Client: The target is antibiotic biosynthesis monooxygenase from Eubacteriales.

Its sequence is: MCGRGILFNVNENIVKCGLESSYIRFVRDLNRYLLAKYPNFYLGLQLYRDRSIPNVFHVIAAYRDVPGIYAVAPIISKRIGDIYESVWGNSVQRTSIVSFLNSKKINL

My starting minibinder is: MTKKEKLIRATETLIKILSGDDELIFNNSKLSDDEKLAAFFNAFTGMDTPAEDFSDPEEIKKLIKDLKKLIKKLQ

Consultant: All the structures and binding effects we discuss are computed predictions, not measurements.

Client: True or false: the binder's I17L mutant is predicted to bind less tightly than the starting sequence.

Consultant: True, it is predicted to bind far less tightly. Binder I17, in the first helix, rests against target Y48. Leucine keeps that contact and reaches target I60, but binder F40 trades I60 for target V98, and binder E23 loses its salt bridge to target R51. The differently branched side chain may unsettle its neighbours. The start remains the parent sequence, our best design so far.

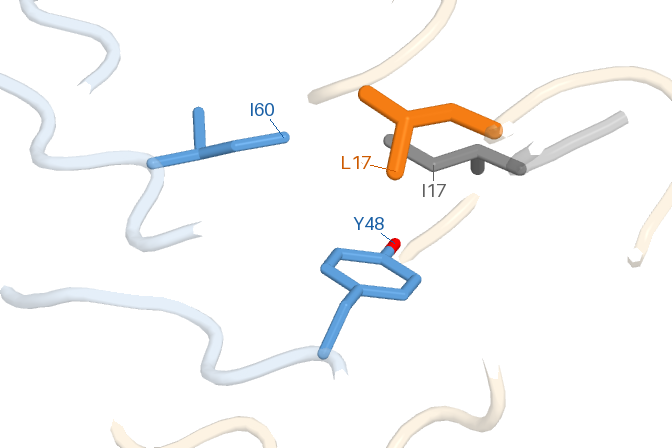
Binder substitution I17L, with the old side chain in gray, the new one in orange, and target Y48 and I60 in blue. The close-ups each come from a single predicted structure, whose polar contacts are dashed; only those that persist from model to model count as bonds in the text.

Client: If we make K30M, do we lose predicted affinity?

Consultant: No, predicted affinity is kept. Binder K30 lies in a loop with no lasting target contact, and methionine only grazes target R64. Neither seems to contribute much, and the parent sequence keeps lysine.

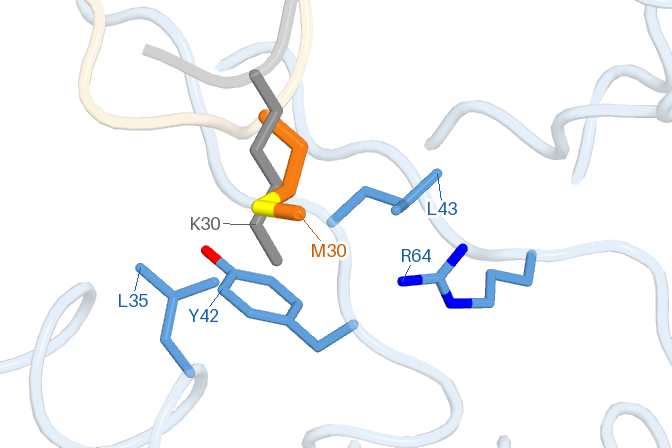
Binder K30M with target L35, Y42, L43 and R64.

Client: Would ordering N27L be expected to give me a better binder?

Consultant: No, a worse one is predicted. Both side chains lie against target Q46 from the binder's strand, but in the mutant, binder N28 loses its backbone hydrogen bond to target L45. Leucine gains no new partner and may suit the polar glutamine less well.

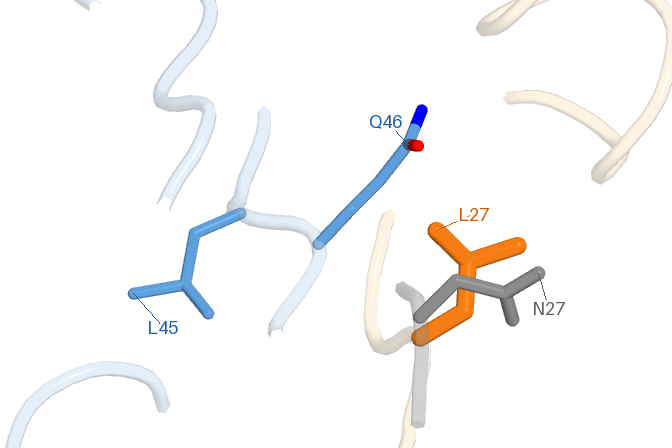
Binder N27L beside target L45 and Q46.

Client: True or false: N28D weakens modelled binding relative to the parent sequence.

Consultant: False; modelled binding is roughly equal. Binder N28, in the loop after the strand, touches target G44 and hydrogen-bonds to the backbones of target L43 and L45. Aspartate exchanges these for a salt bridge with target R28 and a backbone hydrogen bond to target N31. The trade appears even, and it is not carried forward.

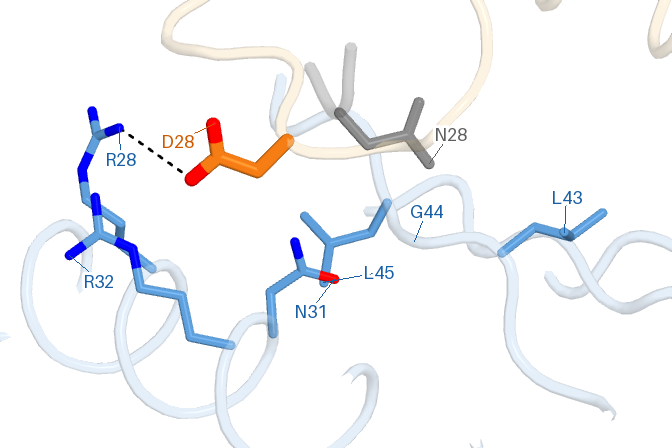
Binder N28D among target R28, N31, R32, L43, G44 and L45.

Client: If we make N28G, does computed affinity drop?

Consultant: No, computed affinity rises. Glycine keeps the backbone bond to target L45 and adds one to target N31, while giving up the bond to target L43. Binder S29 now touches target G44, and binder K36 hydrogen-bonds to that residue's backbone. Without a side chain here, the loop can probably settle more comfortably. N28G joins the parent sequence.

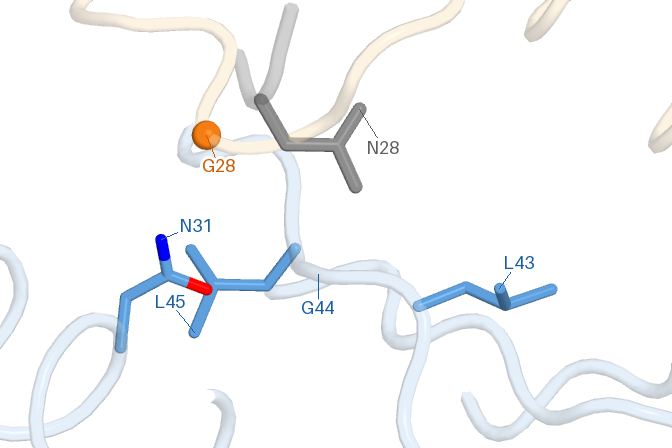
Binder N28G with target N31, L43, G44 and L45.

Client: Should I expect a better binder if I order R9E?

Consultant: No, expect a worse one. Binder R9, in the first helix, forms a salt bridge with target E12. Glutamate touches target I97 but puts a negative charge beside E12. Turning attraction into repulsion is the likely cost.

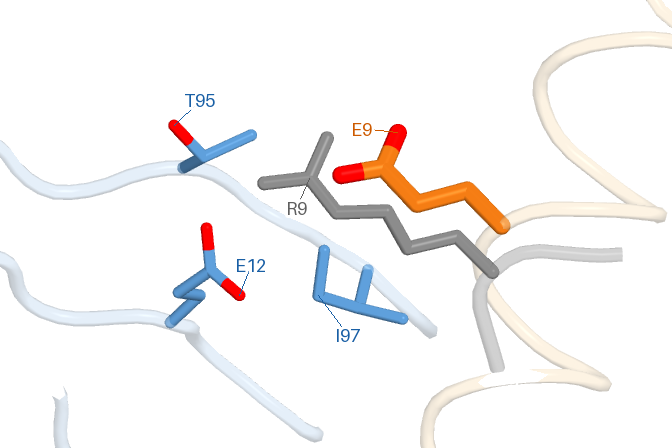
Binder R9E near target E12, T95 and I97.

Client: True or false: the F26K mutant has lower predicted affinity than the parent sequence.

Consultant: True, its predicted affinity is far lower. From the binder's strand, F26 nestles among target V27, R28, N31, L45 and L47, and pairs its backbone with L47. Lysine merely brushes R28. Its neighbours suffer too: binder I25 leaves target I24, binder N27 leaves target Q46, and binder G28 loses its bond to target N31. The ring appears to anchor this whole stretch.

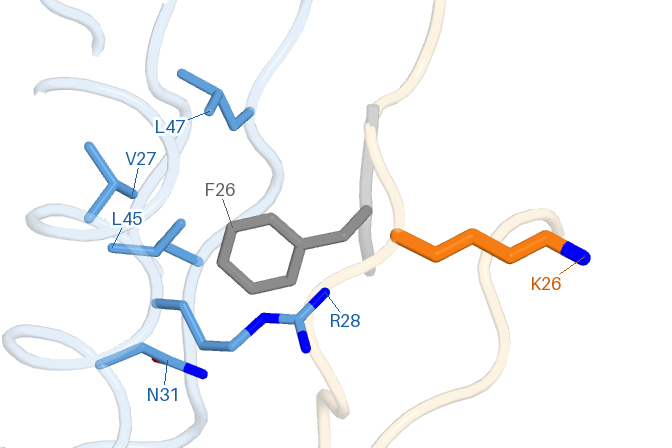
Binder F26K among target V27, R28, N31, L45 and L47.

Client: Does making L70Y cost us modelled affinity?

Consultant: No, modelled affinity holds about level. Binder L70, in the fourth helix, touches target L108, and the larger tyrosine also reaches target I106. That added contact brings no evident benefit, so leucine stays.

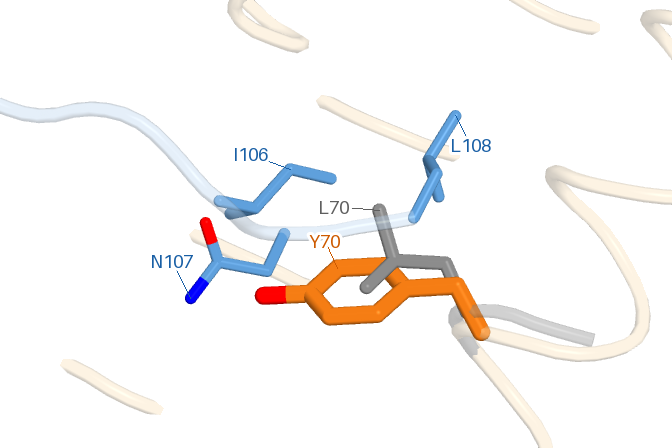
Binder L70Y beside target I106, N107 and L108.

Client: Would ordering L24V get me a better predicted binder than I have now?

Consultant: No, the prediction is for a worse binder. Either side chain meets target Y48 from the binder's strand. In the mutant, binder L31 gains contact with target I6 and binder K36 bonds to the backbone of target I60, but the salt bridge from binder E23 to target R51 disappears. The shorter valine may seat the strand less well.

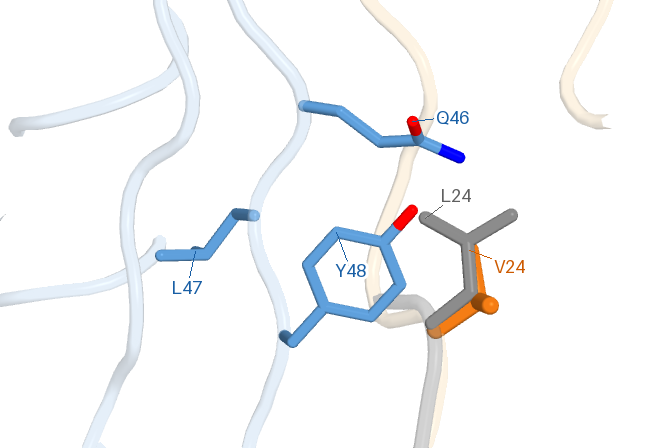
Binder L24V with target Q46, L47 and Y48.

Client: True or false: D22R is computed to bind less tightly than the parent sequence.

Consultant: True, computed binding is far weaker. Binder D22, on the strand, touches target Y48 and hydrogen-bonds to target H58, close to the like charge of target D50. Arginine keeps those partners and forms a salt bridge with D50, which looks attractive. However, binder K16 loses its own bridge to D50, and binder E23 loses its bridge to target R51. The long cation probably disrupts a charge network worth more than the new pair.

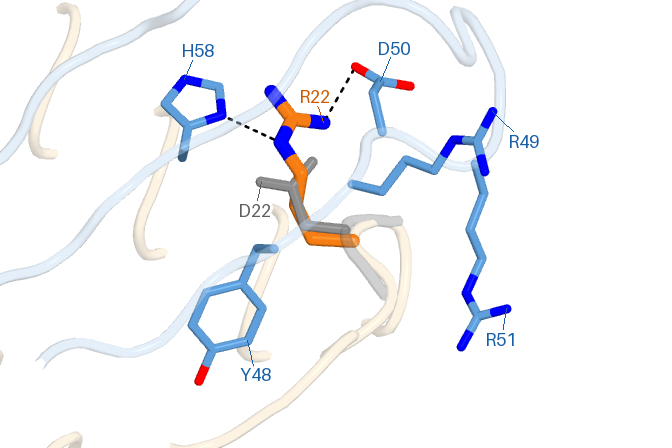
Binder D22R among target Y48, R49, D50, R51 and H58.

Client: If we make I17N, are we predicted to lose affinity?

Consultant: Yes, predicted affinity falls steeply. Asparagine still meets target Y48, and binder N27, S29 and K30 gain hydrogen bonds to the target. But binder E23 loses its salt bridge to target R51, binder F26 leaves target V27, and binder K36 loses its bond to target G44. Taken with I17L, this suggests that the position needs both isoleucine's hydrophobicity and its shape.

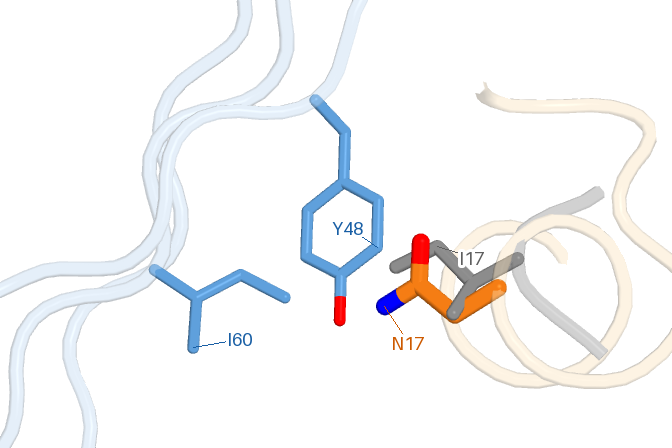
Binder I17N beside target Y48 and I60.

Client: Is G28V expected to be a better binder to order?

Consultant: No, it is expected to be worse. Valine retains glycine's backbone bonds to target N31 and L45 and also presses against N31. Binder F26 and K30 gain contacts, while the distant binder residues T45 and L70 both lose target L108. A branched side chain may restrict the loop and shift the binder, although the local contacts alone do not explain the loss.

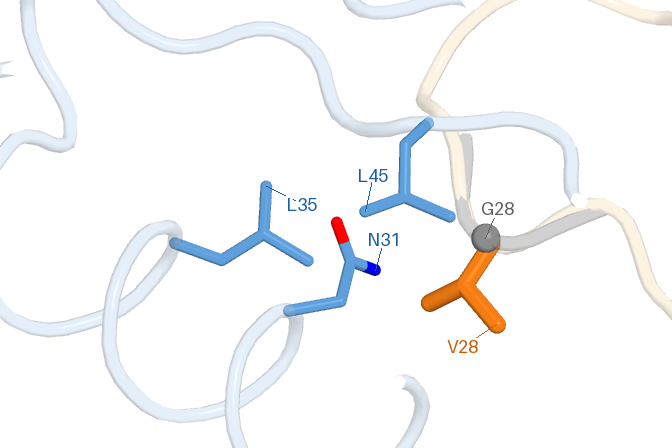
Binder G28V with target N31, L35 and L45.

Client: True or false: T13I loosens predicted binding compared with the parent sequence.

Consultant: False; predicted binding is tighter. Binder T13, in the first helix, touches target H58, whereas isoleucine spans H58 and target I97. Binder K6 also gains a hydrogen bond to the backbone of target S96, though binder K36 loses its bond to target G44. A larger nonpolar side chain plausibly covers these target strands better. The parent sequence now carries T13I and N28G.

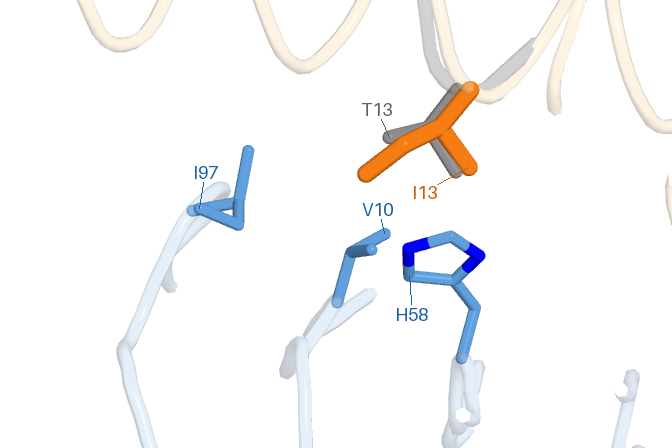
Binder T13I near target V10, H58 and I97.

Client: If we make K6R, do we give up computed affinity?

Consultant: No, computed affinity is about the same. In the binder's first helix, lysine's hydrogen bond to target S96 gives way to arginine's contact with target I97, and binder F44 loses touch with target L108. The changes seem to balance, and lysine is retained.

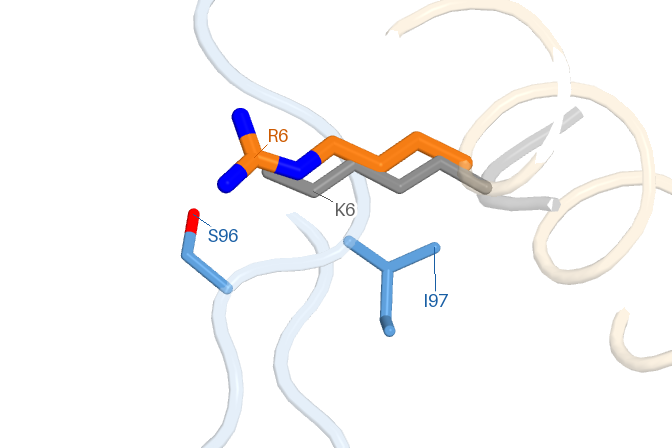
Binder K6R beside target S96 and I97.

Client: Would ordering K36F give me a better binder, going by the predictions?

Consultant: Yes, a far better binder is predicted. Binder K36, in the second helix, lies against only target Q46. Phenylalanine keeps that contact and extends to target F8, L45, I60 and A62, while binder D33 gains a backbone hydrogen bond to Q46. The ring likely fills a largely hydrophobic patch that a charged lysine serves poorly. K36F enters the parent sequence.

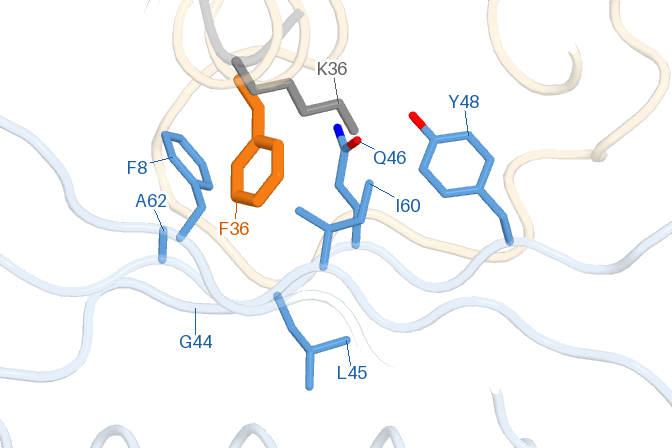
Binder K36F among target F8, G44, L45, Q46, Y48, I60 and A62.

Client: True or false: the A39E mutant is modelled to bind less tightly than this parent sequence.

Consultant: False; modelled binding is roughly unchanged. Binder A39, in the second helix, touches target F8, and glutamate adds target I6. The extra contact may offset the cost of a charge near nonpolar residues. Alanine stays.

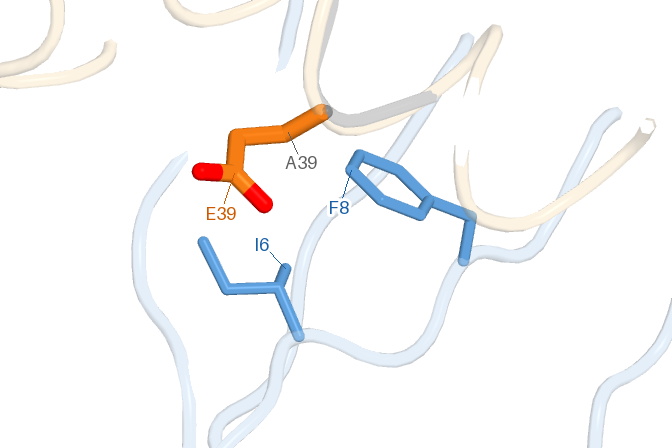
Binder A39E with target I6 and F8.

Client: Do we lose predicted affinity with N27T?

Consultant: Yes, predicted affinity falls. Threonine, like asparagine, rests against target Q46. Binder S29 gains a hydrogen bond to the backbone of target L43, but binder D33 loses its bond to Q46. Since leucine also fares worse here, asparagine's particular shape may matter beyond its polarity, though the contacts do not settle why.

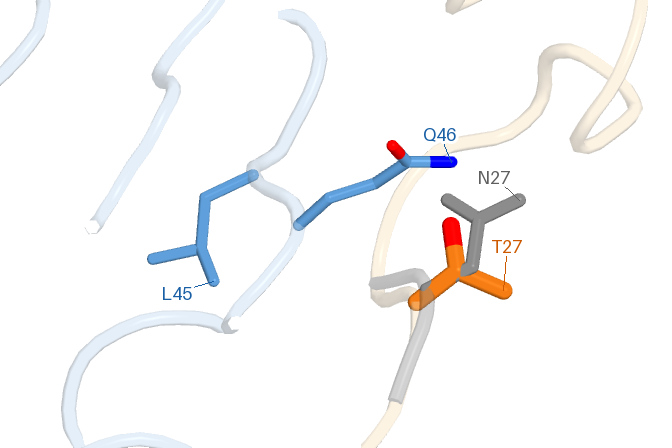
Binder N27T beside target L45 and Q46.

Client: Which design comes out best overall?

Consultant: The one with the substitutions T13I, N28G and K36F. It is predicted to bind far better than the start, and its interface is modelled with confidence.

Its sequence is: MTKKEKLIRATEILIKILSGDDELIFNGSKLSDDEFLAAFFNAFTGMDTPAEDFSDPEEIKKLIKDLKKLIKKLQ

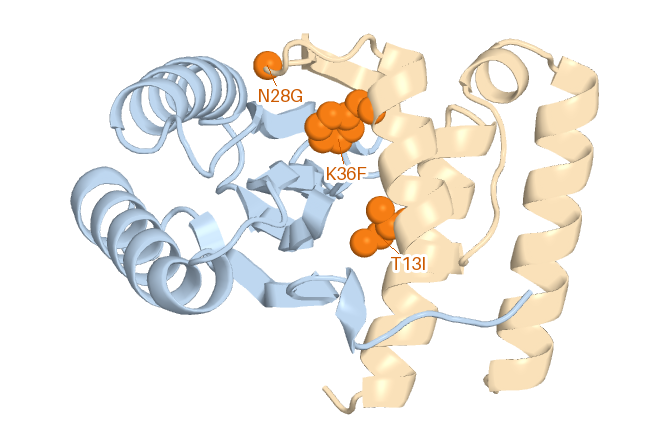
The whole final complex, with the target in pale blue, the binder in pale orange, and the substitutions T13I, N28G and K36F as orange spheres.

Client: What does this target want from a binder?

Consultant: The predictions favor a binder strand and flanking loops that pair their backbone with target L45, L47, R49 and R51. Along that stretch of the binder, they prefer leucine at 24, an aromatic anchor at 26, asparagine at 27 and a flexible glycine at 28.

They also favor well-fitted hydrophobic side chains on the binder's helices: isoleucine at 13 against target H58 and I97, isoleucine at 17 against target Y48, and phenylalanine at 36 on the patch around target F8, L45 and I60. Binder F40 shares part of that patch, though no mutant tests it. Around this core, the favored design pairs binder R9 with target E12, binder K16 with target D50, and binder E23 with target R51.

In the binder, the predictions argue against a negative charge at 9, arginine in place of D22, lysine at 26 and valine at 28. Binder positions 6, 30, 39 and 70 accept the substitutions tried without benefit, so extra contact alone is a poor guide. At 17 and 24, even conservative substitutions lower predicted affinity, which suggests that a side chain there must match the target in shape as well as in chemistry.